Minibinder design against the SCP2 domain-containing protein from Rossellomorea

Target sequence: MINHLETLIEQCRSKYHLQLLFPSNPFILDFQCEDQRYTISLSNKECKIVEDPMAHDPQFVIQGNEDMIACLLEGEELLSRMVENNQLDIKGGYRQLLFIESVLWLTRPVVKETVEI

Starting binder sequence: NEEEVEELIEELVEALEELIEILEEEDEEIDEDFISSLRYAKEEFPKQPELGPEELRETLRILRRWARYYRRYRRRRRR

Computed backbone of the complex, before any changes:
């Protein structure tokens, strides 16, 4: 889990053309897995894993077991597809879903595979 | 090459303008923070000399995907 999130943050930091599309006010995203909660913060100034999740109100929440969240973060499936297939649950708006789906897809570690988004 | 980058930047600015226009045509709950971020991006992308064609095409795909989805979402709500 944490290794996948570190990879995501590294990709967001290295792809400035993606980071330019991020909001100035940090977008707070939660991943909730059974007893664990992981929070990331995405903005055009800084992308990071949040050390104290209790200090932030998330704008979007992705809930699922570890295997499903790993599948998402590895870029095996689009977020919207996994929600339609009942593999993950989400809390948040449609615009937030579209933003995060695009970010996760473009930062995916899957090599030499081309999939339409 | 330099000509390809200039053309992609022009397309990217046009895509940002289109997306902003779509979002500004929202009913009462316009997301001003998101629109401001897009306006900032519109001003900053032409100033990024290190961005190559691959990065610009990737960005353009994102913006066009957002515009397509947002237009389809609006049609459903207006029905």

All structures and effects on binding described here were computed from models of the interface, not measured.

The first variant changed the binder's glutamate 26 to arginine and leucine 63 to aspartate. Glu26 had no lasting contact with the target, while Leu63, in helix 3, rested on the target's Leu21. Built from the starting design, this variant was predicted to be a much weaker binder. It could not be placed reliably on the target. Burying a charge against leucine is costly, which makes Asp63 the likelier cause.

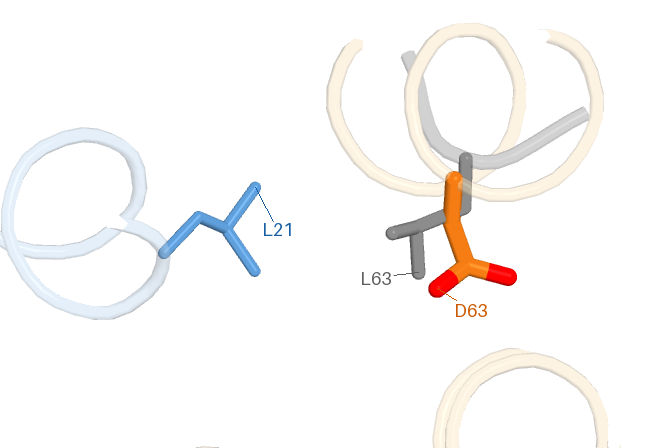
Leucine 63 to aspartate near the target's Leu21, with the old side chain gray, the new one orange and target residues blue. Each close-up shows one of several predicted models, with close polar atoms joined by dashes; only those that persist from model to model count as bonds in the text.

Next came serine 37 to methionine and tyrosine 69 to glycine. Ser37, in helix 2, grazed the target's Leu20 and Phe22 through Ser24; Tyr69, in helix 3, lay against its Leu98. The predicted effect was favorable, and this became the running best. Met37 reached the target's Leu21, plausibly adding hydrophobic contact. Gly69 only skimmed the target's Tyr94 and Leu98, but the binder's Trp66 gained a hydrogen bond to the Leu98 backbone, perhaps because the helix could settle closer.

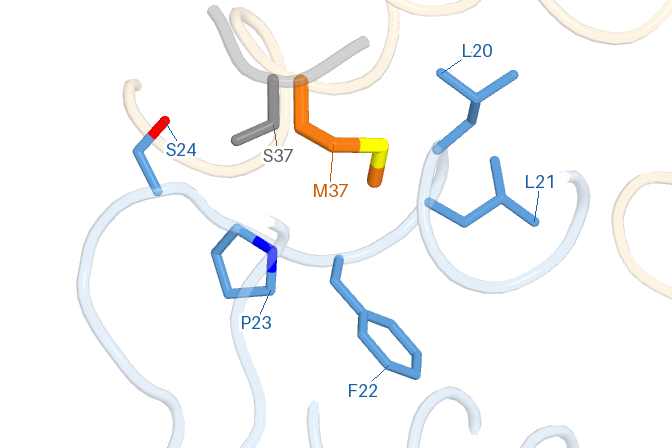
Serine 37 to methionine, with the target's Leu20 through Ser24.

The following variant combined methionine 37 to tyrosine, phenylalanine 45 to serine, tyrosine 70 to glutamate and tyrosine 73 to valine. On the target, Met37 had touched Leu21, Phe45 had covered His17 and Leu20, Tyr70 had met Arg95 and Leu98, and Tyr73 had met Tyr94. Predicted affinity fell sharply from the running best. No dependable complex emerged. Removing so much aromatic surface from the existing contacts probably hurt, though no single change could be blamed.

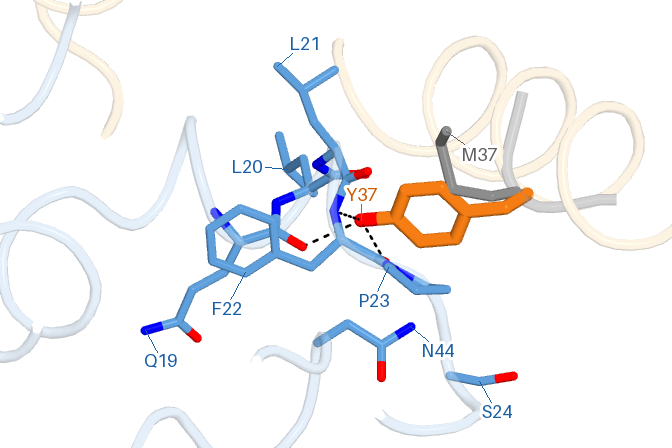
Methionine 37 to tyrosine, with the target's Gln19 through Ser24 and Asn44.

Glutamate 44 to tyrosine was paired with glutamate 58 to isoleucine. Glu44 brushed the target's Leu20, while Glu58, in helix 3, hydrogen-bonded to its His17 and leaned on its Leu106. This variant was modelled as binding far more weakly than the running best. Tyr44 hydrogen-bonded to the target's Tyr16 and met Leu20. Ile58 touched His17 and Leu106 but could not hydrogen-bond, and the binder's Trp66 lost its backbone bond. The lost polar contacts may have outweighed the added packing.

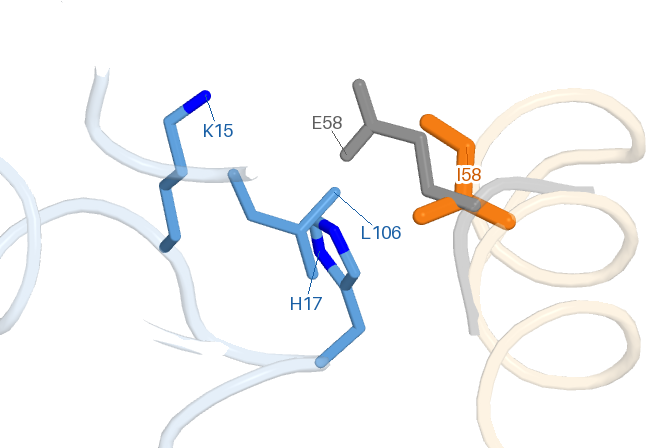
Glutamate 58 to isoleucine, with the target's Lys15, His17 and Leu106.

Another variant changed phenylalanine 34, methionine 37 and phenylalanine 45 to leucine, and leucine 63 to glycine. Phe34 had lain against the target's Arg95, Phe45 against its His17 and Leu20, and Met37 and Leu63 against its Leu21. The computed effect was strongly unfavorable. The binding arrangement became uncertain. Smaller side chains probably left gaps around the target's leucines, and glycine may also have loosened helix 3.

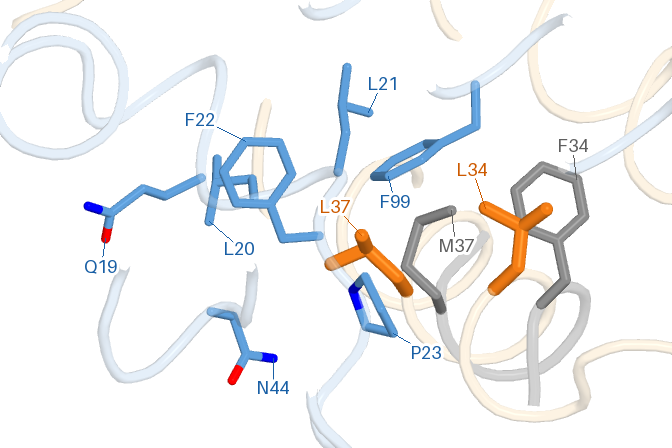
Methionine 37 to leucine and phenylalanine 34 to leucine, with the target's Gln19 through Pro23, Asn44 and Phe99.

Glutamate 58 to lysine and isoleucine 62 to asparagine were tried together. Glu58 held the hydrogen bond to the target's His17, and Ile62 sat among its Leu21, Ser102 and Leu106. Relative to the running best, expected affinity dropped steeply. No trustworthy placement was found. Lysine would bring positive charge near the target's Lys15, and asparagine would put a polar amide between leucines; either could have been responsible.

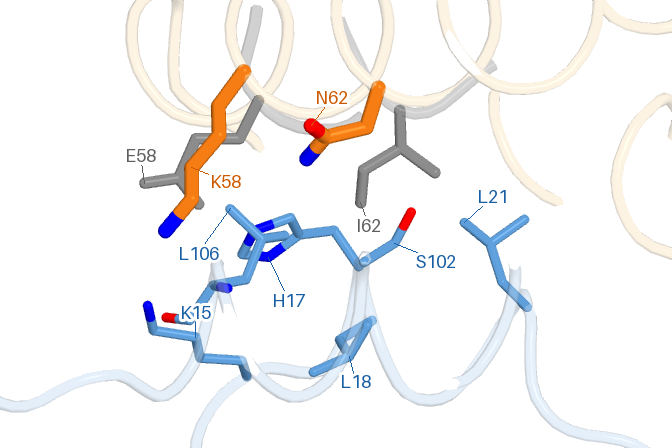
Isoleucine 62 to asparagine and glutamate 58 to lysine, overlaid on the earlier design's pose, with the target's Lys15, His17, Leu21, Ser102 and Leu106.

The next changes were phenylalanine 45 to tryptophan and isoleucine 62 to threonine. Phe45, in helix 2, covered the target's His17 and Leu20, and Ile62 touched its Leu21, Ser102 and Leu106. The resulting binder was predicted to be much weaker than the running best. Its position on the target was unresolved. Tryptophan may have been too bulky, or threonine too small and polar for a largely hydrophobic site.

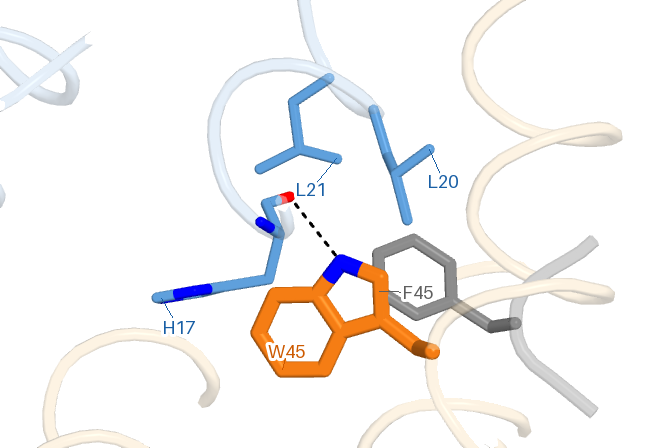
Phenylalanine 45 to tryptophan, with the target's His17, Leu20 and Leu21.

Alanine 41 to proline came with isoleucine 62 to leucine. Ala41, in helix 2, lay at the fringe of the target's Leu20 and Leu21, while Ile62 filled the space between its Leu21 and Leu106. The pair was computed to be highly unfavorable. The model gave no convincing complex. Proline disrupts helical hydrogen bonding and was the more obvious suspect, so this said little about leucine at position 62.

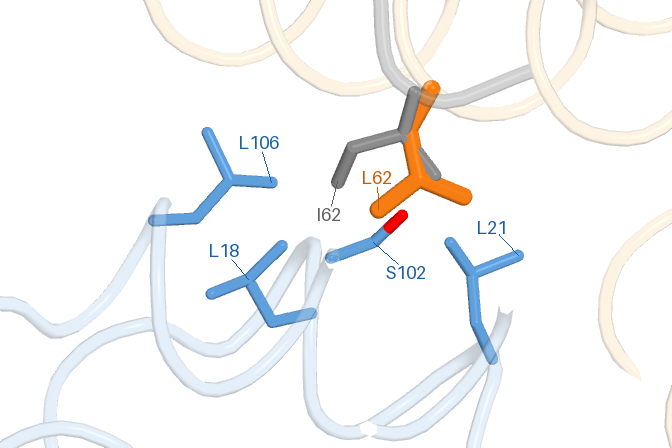
Isoleucine 62 to leucine, with the target's Leu18, Leu21, Ser102 and Leu106.

A further variant changed alanine 41 to glutamate and glutamine 48 to glutamate. Ala41 only grazed the target's Leu20 and Leu21, and Gln48, in a loop, rested on its Tyr16. Modelled affinity decreased greatly against the running best. The binder's location again could not be established. A carboxylate at position 41 would face leucines with little to offset its loss of water, a possible cause.

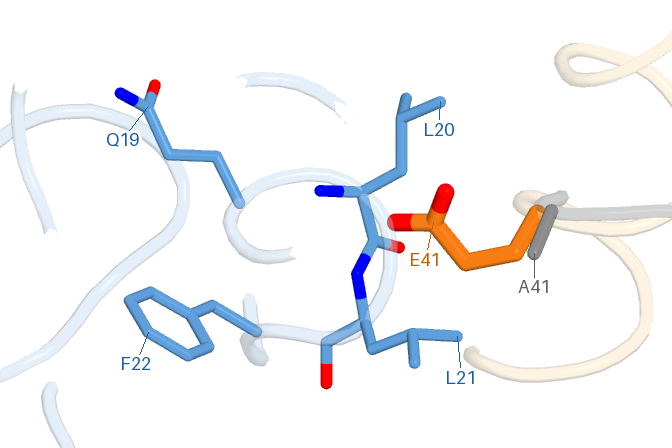
Alanine 41 to glutamate, overlaid on the earlier design's pose, with the target's Gln19 through Phe22.

Aspartate 31 to asparagine was combined with arginine 65 to tyrosine. Asp31, in helix 2, formed a salt bridge with the target's Arg95; Arg65, in helix 3, formed one with its Glu101 and hydrogen-bonded to its Ser80. This variant was predicted to be neither stronger nor weaker, and the running best was retained. Asn31 hardly reached Arg95, while Tyr65 met Leu98 and hydrogen-bonded to Glu101. The binder's Met37 also gained the target's Phe22 and Pro23. The new contacts may have offset the lost charge pairing.

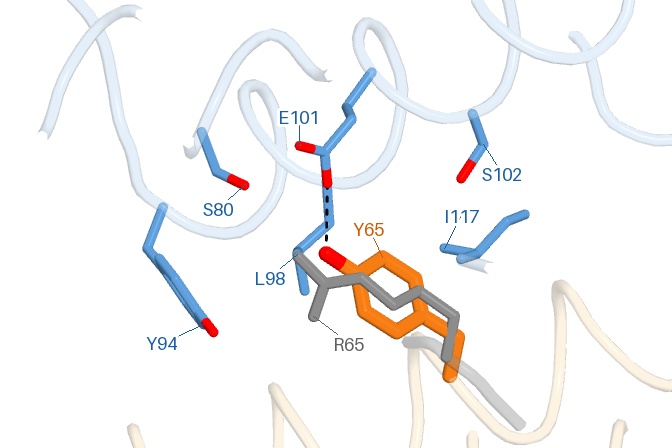
Arginine 65 to tyrosine, with the target's Ser80, Tyr94, Leu98, Glu101, Ser102 and Ile117.

Arginine 65 to tyrosine was then tried with alanine 41 to isoleucine. As before, Arg65 bonded to the target's Glu101 and Ser80, and Ala41 skirted its Leu20 and Leu21. The predicted effect was unfavorable. Tyr65 made the same contacts as in the previous variant. Ile41 reached the target's Leu21, but the binder's Met37 and Leu63 both lost it, suggesting that the larger side chain crowded them out.

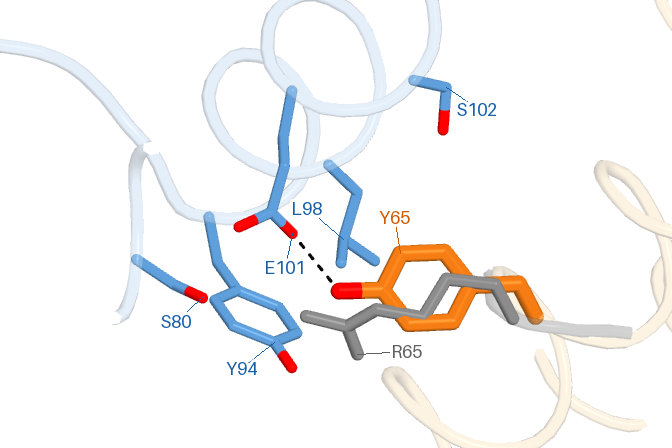
Arginine 65 to tyrosine, with the target's Ser80, Tyr94, Leu98, Glu101 and Ser102.

Helix 3 next received glutamate 55 to alanine, threonine 59 to leucine, arginine 61 to isoleucine and arginine 65 to histidine. Glu55 touched the target's His17, Thr59 brushed its His17 and Leu21, Arg61 had no regular partner, and Arg65 bonded to its Glu101 and Ser80. Predicted affinity increased, making this the running best. Ala55 kept His17, and Leu59 settled against His17 and Leu21. Ile61 engaged the target's C-terminal Thr114, Glu116 and Ile117, while His65 touched Leu98 and Ile117 and hydrogen-bonded to Glu101. The binder's Glu58 also gained a salt bridge to the target's Lys15. Broader packing probably helped, but the credit belonged to the set.

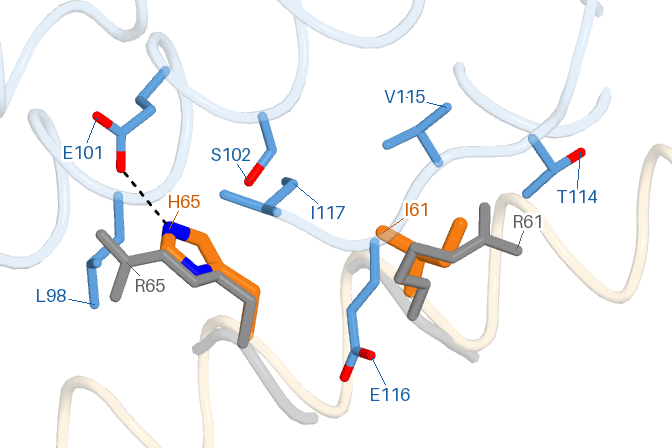
Arginine 65 to histidine and arginine 61 to isoleucine, with the target's Leu98, Glu101, Ser102 and Thr114 through Ile117.

Glutamate 26 to isoleucine and glutamine 48 to arginine followed. Glu26, in helix 1, stood clear of the target, and Gln48 now only skimmed its Tyr16 and Leu20. This variant was computed to be the stronger binder and became the running best. Ile26 stayed off the interface, and Arg48 merely grazed Leu20. The binder's Leu51 gained the target's Leu20, while its Ile61 lost the target's Thr114. These contacts did not explain the gain.

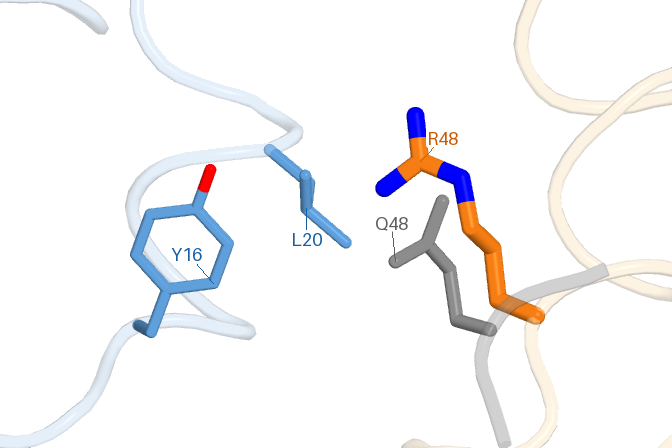
Glutamine 48 to arginine, with the target's Tyr16 and Leu20.

Phenylalanine 34 to tyrosine was paired with glutamate 58 to glutamine. Phe34 lay against the target's Arg95, and Glu58 bonded to its Lys15 and His17 while touching its Leu106. The modelled effect was unfavorable. Tyr34 kept the Arg95 contact, and Gln58 kept the His17 hydrogen bond and Leu106 contact. The neutral amide could not form the Lys15 salt bridge, a plausible reason for the decline.

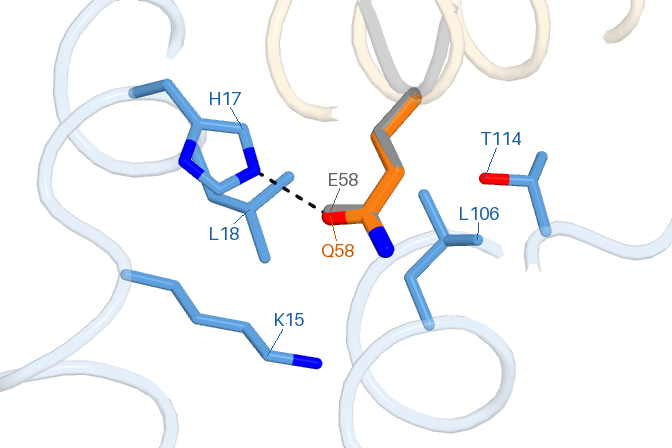
Glutamate 58 to glutamine, with the target's Lys15, His17, Leu18, Leu106 and Thr114.

Phenylalanine 34 to tyrosine was also tried with glutamate 58 to arginine, replacing the same partners of the target's Arg95, Lys15, His17 and Leu106. Expected affinity fell far below the running best. Tyr34 still met Arg95, but Arg58 lost the His17 hydrogen bond and placed positive charge beside Lys15. Only position 58 differed from the previous variant, so the extra loss traced to arginine, probably through repulsion and the missing bond.

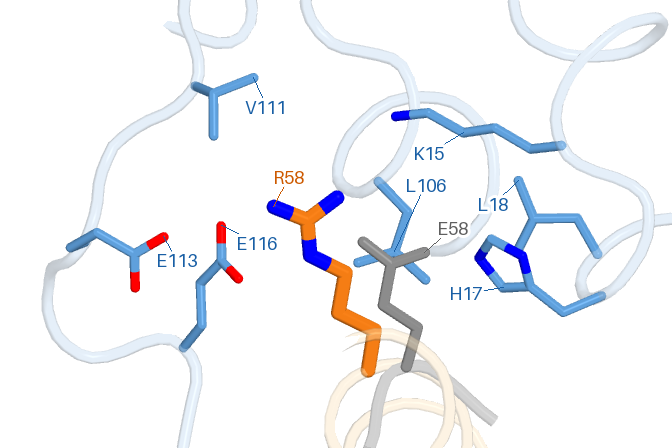
Glutamate 58 to arginine, with the target's Lys15, His17, Leu106, Glu113 and Glu116.

The next variant changed isoleucine 30 to glutamate and isoleucine 62 to methionine. Ile30, in helix 2, had no persistent target contact, while Ile62 touched the target's Leu21, Ser102 and Leu106. It was predicted to bind more strongly and became the running best. Glu30 formed a salt bridge with the target's Arg95, as did the binder's Glu28, although its Phe34 lost that residue. Met62 kept the old contacts and added the target's Val103. Both charge pairing and methionine's flexible reach may have contributed.

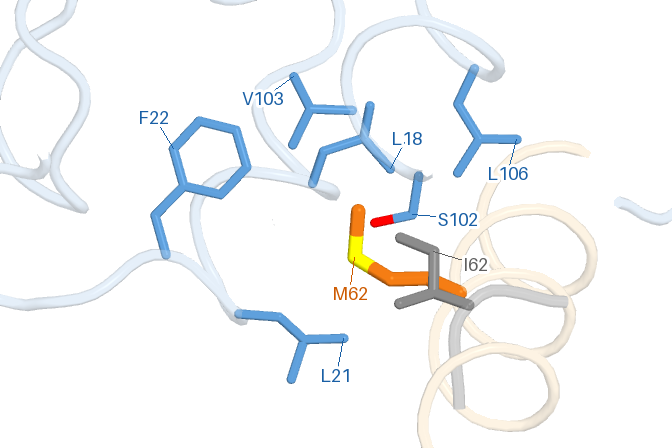
Isoleucine 62 to methionine, with the target's Leu18, Leu21, Phe22, Ser102, Val103 and Leu106.

Aspartate 31 to serine was combined with glutamate 58 to aspartate. Asp31 formed a salt bridge with the target's Arg95, and Glu58 bonded to its Lys15 and His17. The computed effect was unfavorable. Ser31 offered Arg95 only a hydrogen bond. Asp58 retained its Lys15 and His17 bonds, but the binder's Leu59, Ile61 and Tyr73 lost the target's Leu18, Thr114 and Arg95, respectively. The missing charge at 31 or the shorter reach at 58 may have shifted the fit.

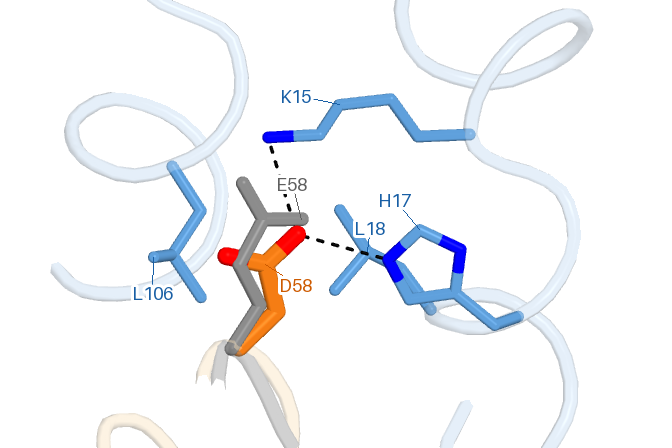
Glutamate 58 to aspartate, with the target's Lys15, His17, Leu18 and Leu106.

The best design overall was the variant that introduced Glu30 and Met62, also carrying Ile26, Met37, Arg48, Ala55, Leu59, Ile61, His65 and Gly69. It was predicted to bind far better than the starting design, with a confidently modelled interface.

Final binder sequence: NEEEVEELIEELVEALEELIEILEEIDEEEDEDFISMLRYAKEEFPKRPELGPEALRELLIMLRHWARGYRRYRRRRRR

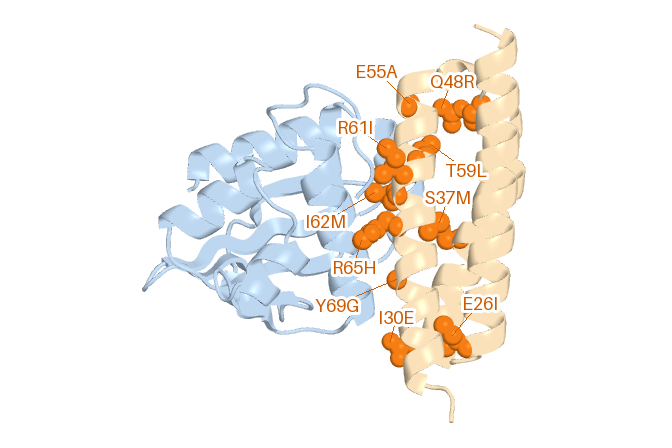
The final complex, with the target pale blue, the binder pale orange and side chains that differ from the start as orange spheres.

The predictions favored a hydrophobic center around the target's Leu21, supplied by the binder's Met37, Phe45, Leu59, Met62, Leu63 and Trp66, with Met62 reaching Val103 and Leu106. The binder's Trp66, Tyr70 and Tyr73 covered the target's Tyr94, Arg95, Leu98 and Phe99, with a small Gly69 between them. Its Ile61 and His65 engaged the target's C-terminal tail, and His65 also hydrogen-bonded to the target's Glu101.

At the edges, the predictions favored acidic binder residues at 28, 30 and 31 facing the target's Arg95, and glutamate at 58 facing its Lys15 and His17. They went against variants with positive charge at 58, polar residues at 62 or 63, anything replacing alanine at 41, or loss of phenylalanine at 45. Because changes came in combinations, most of these preferences remain inferences.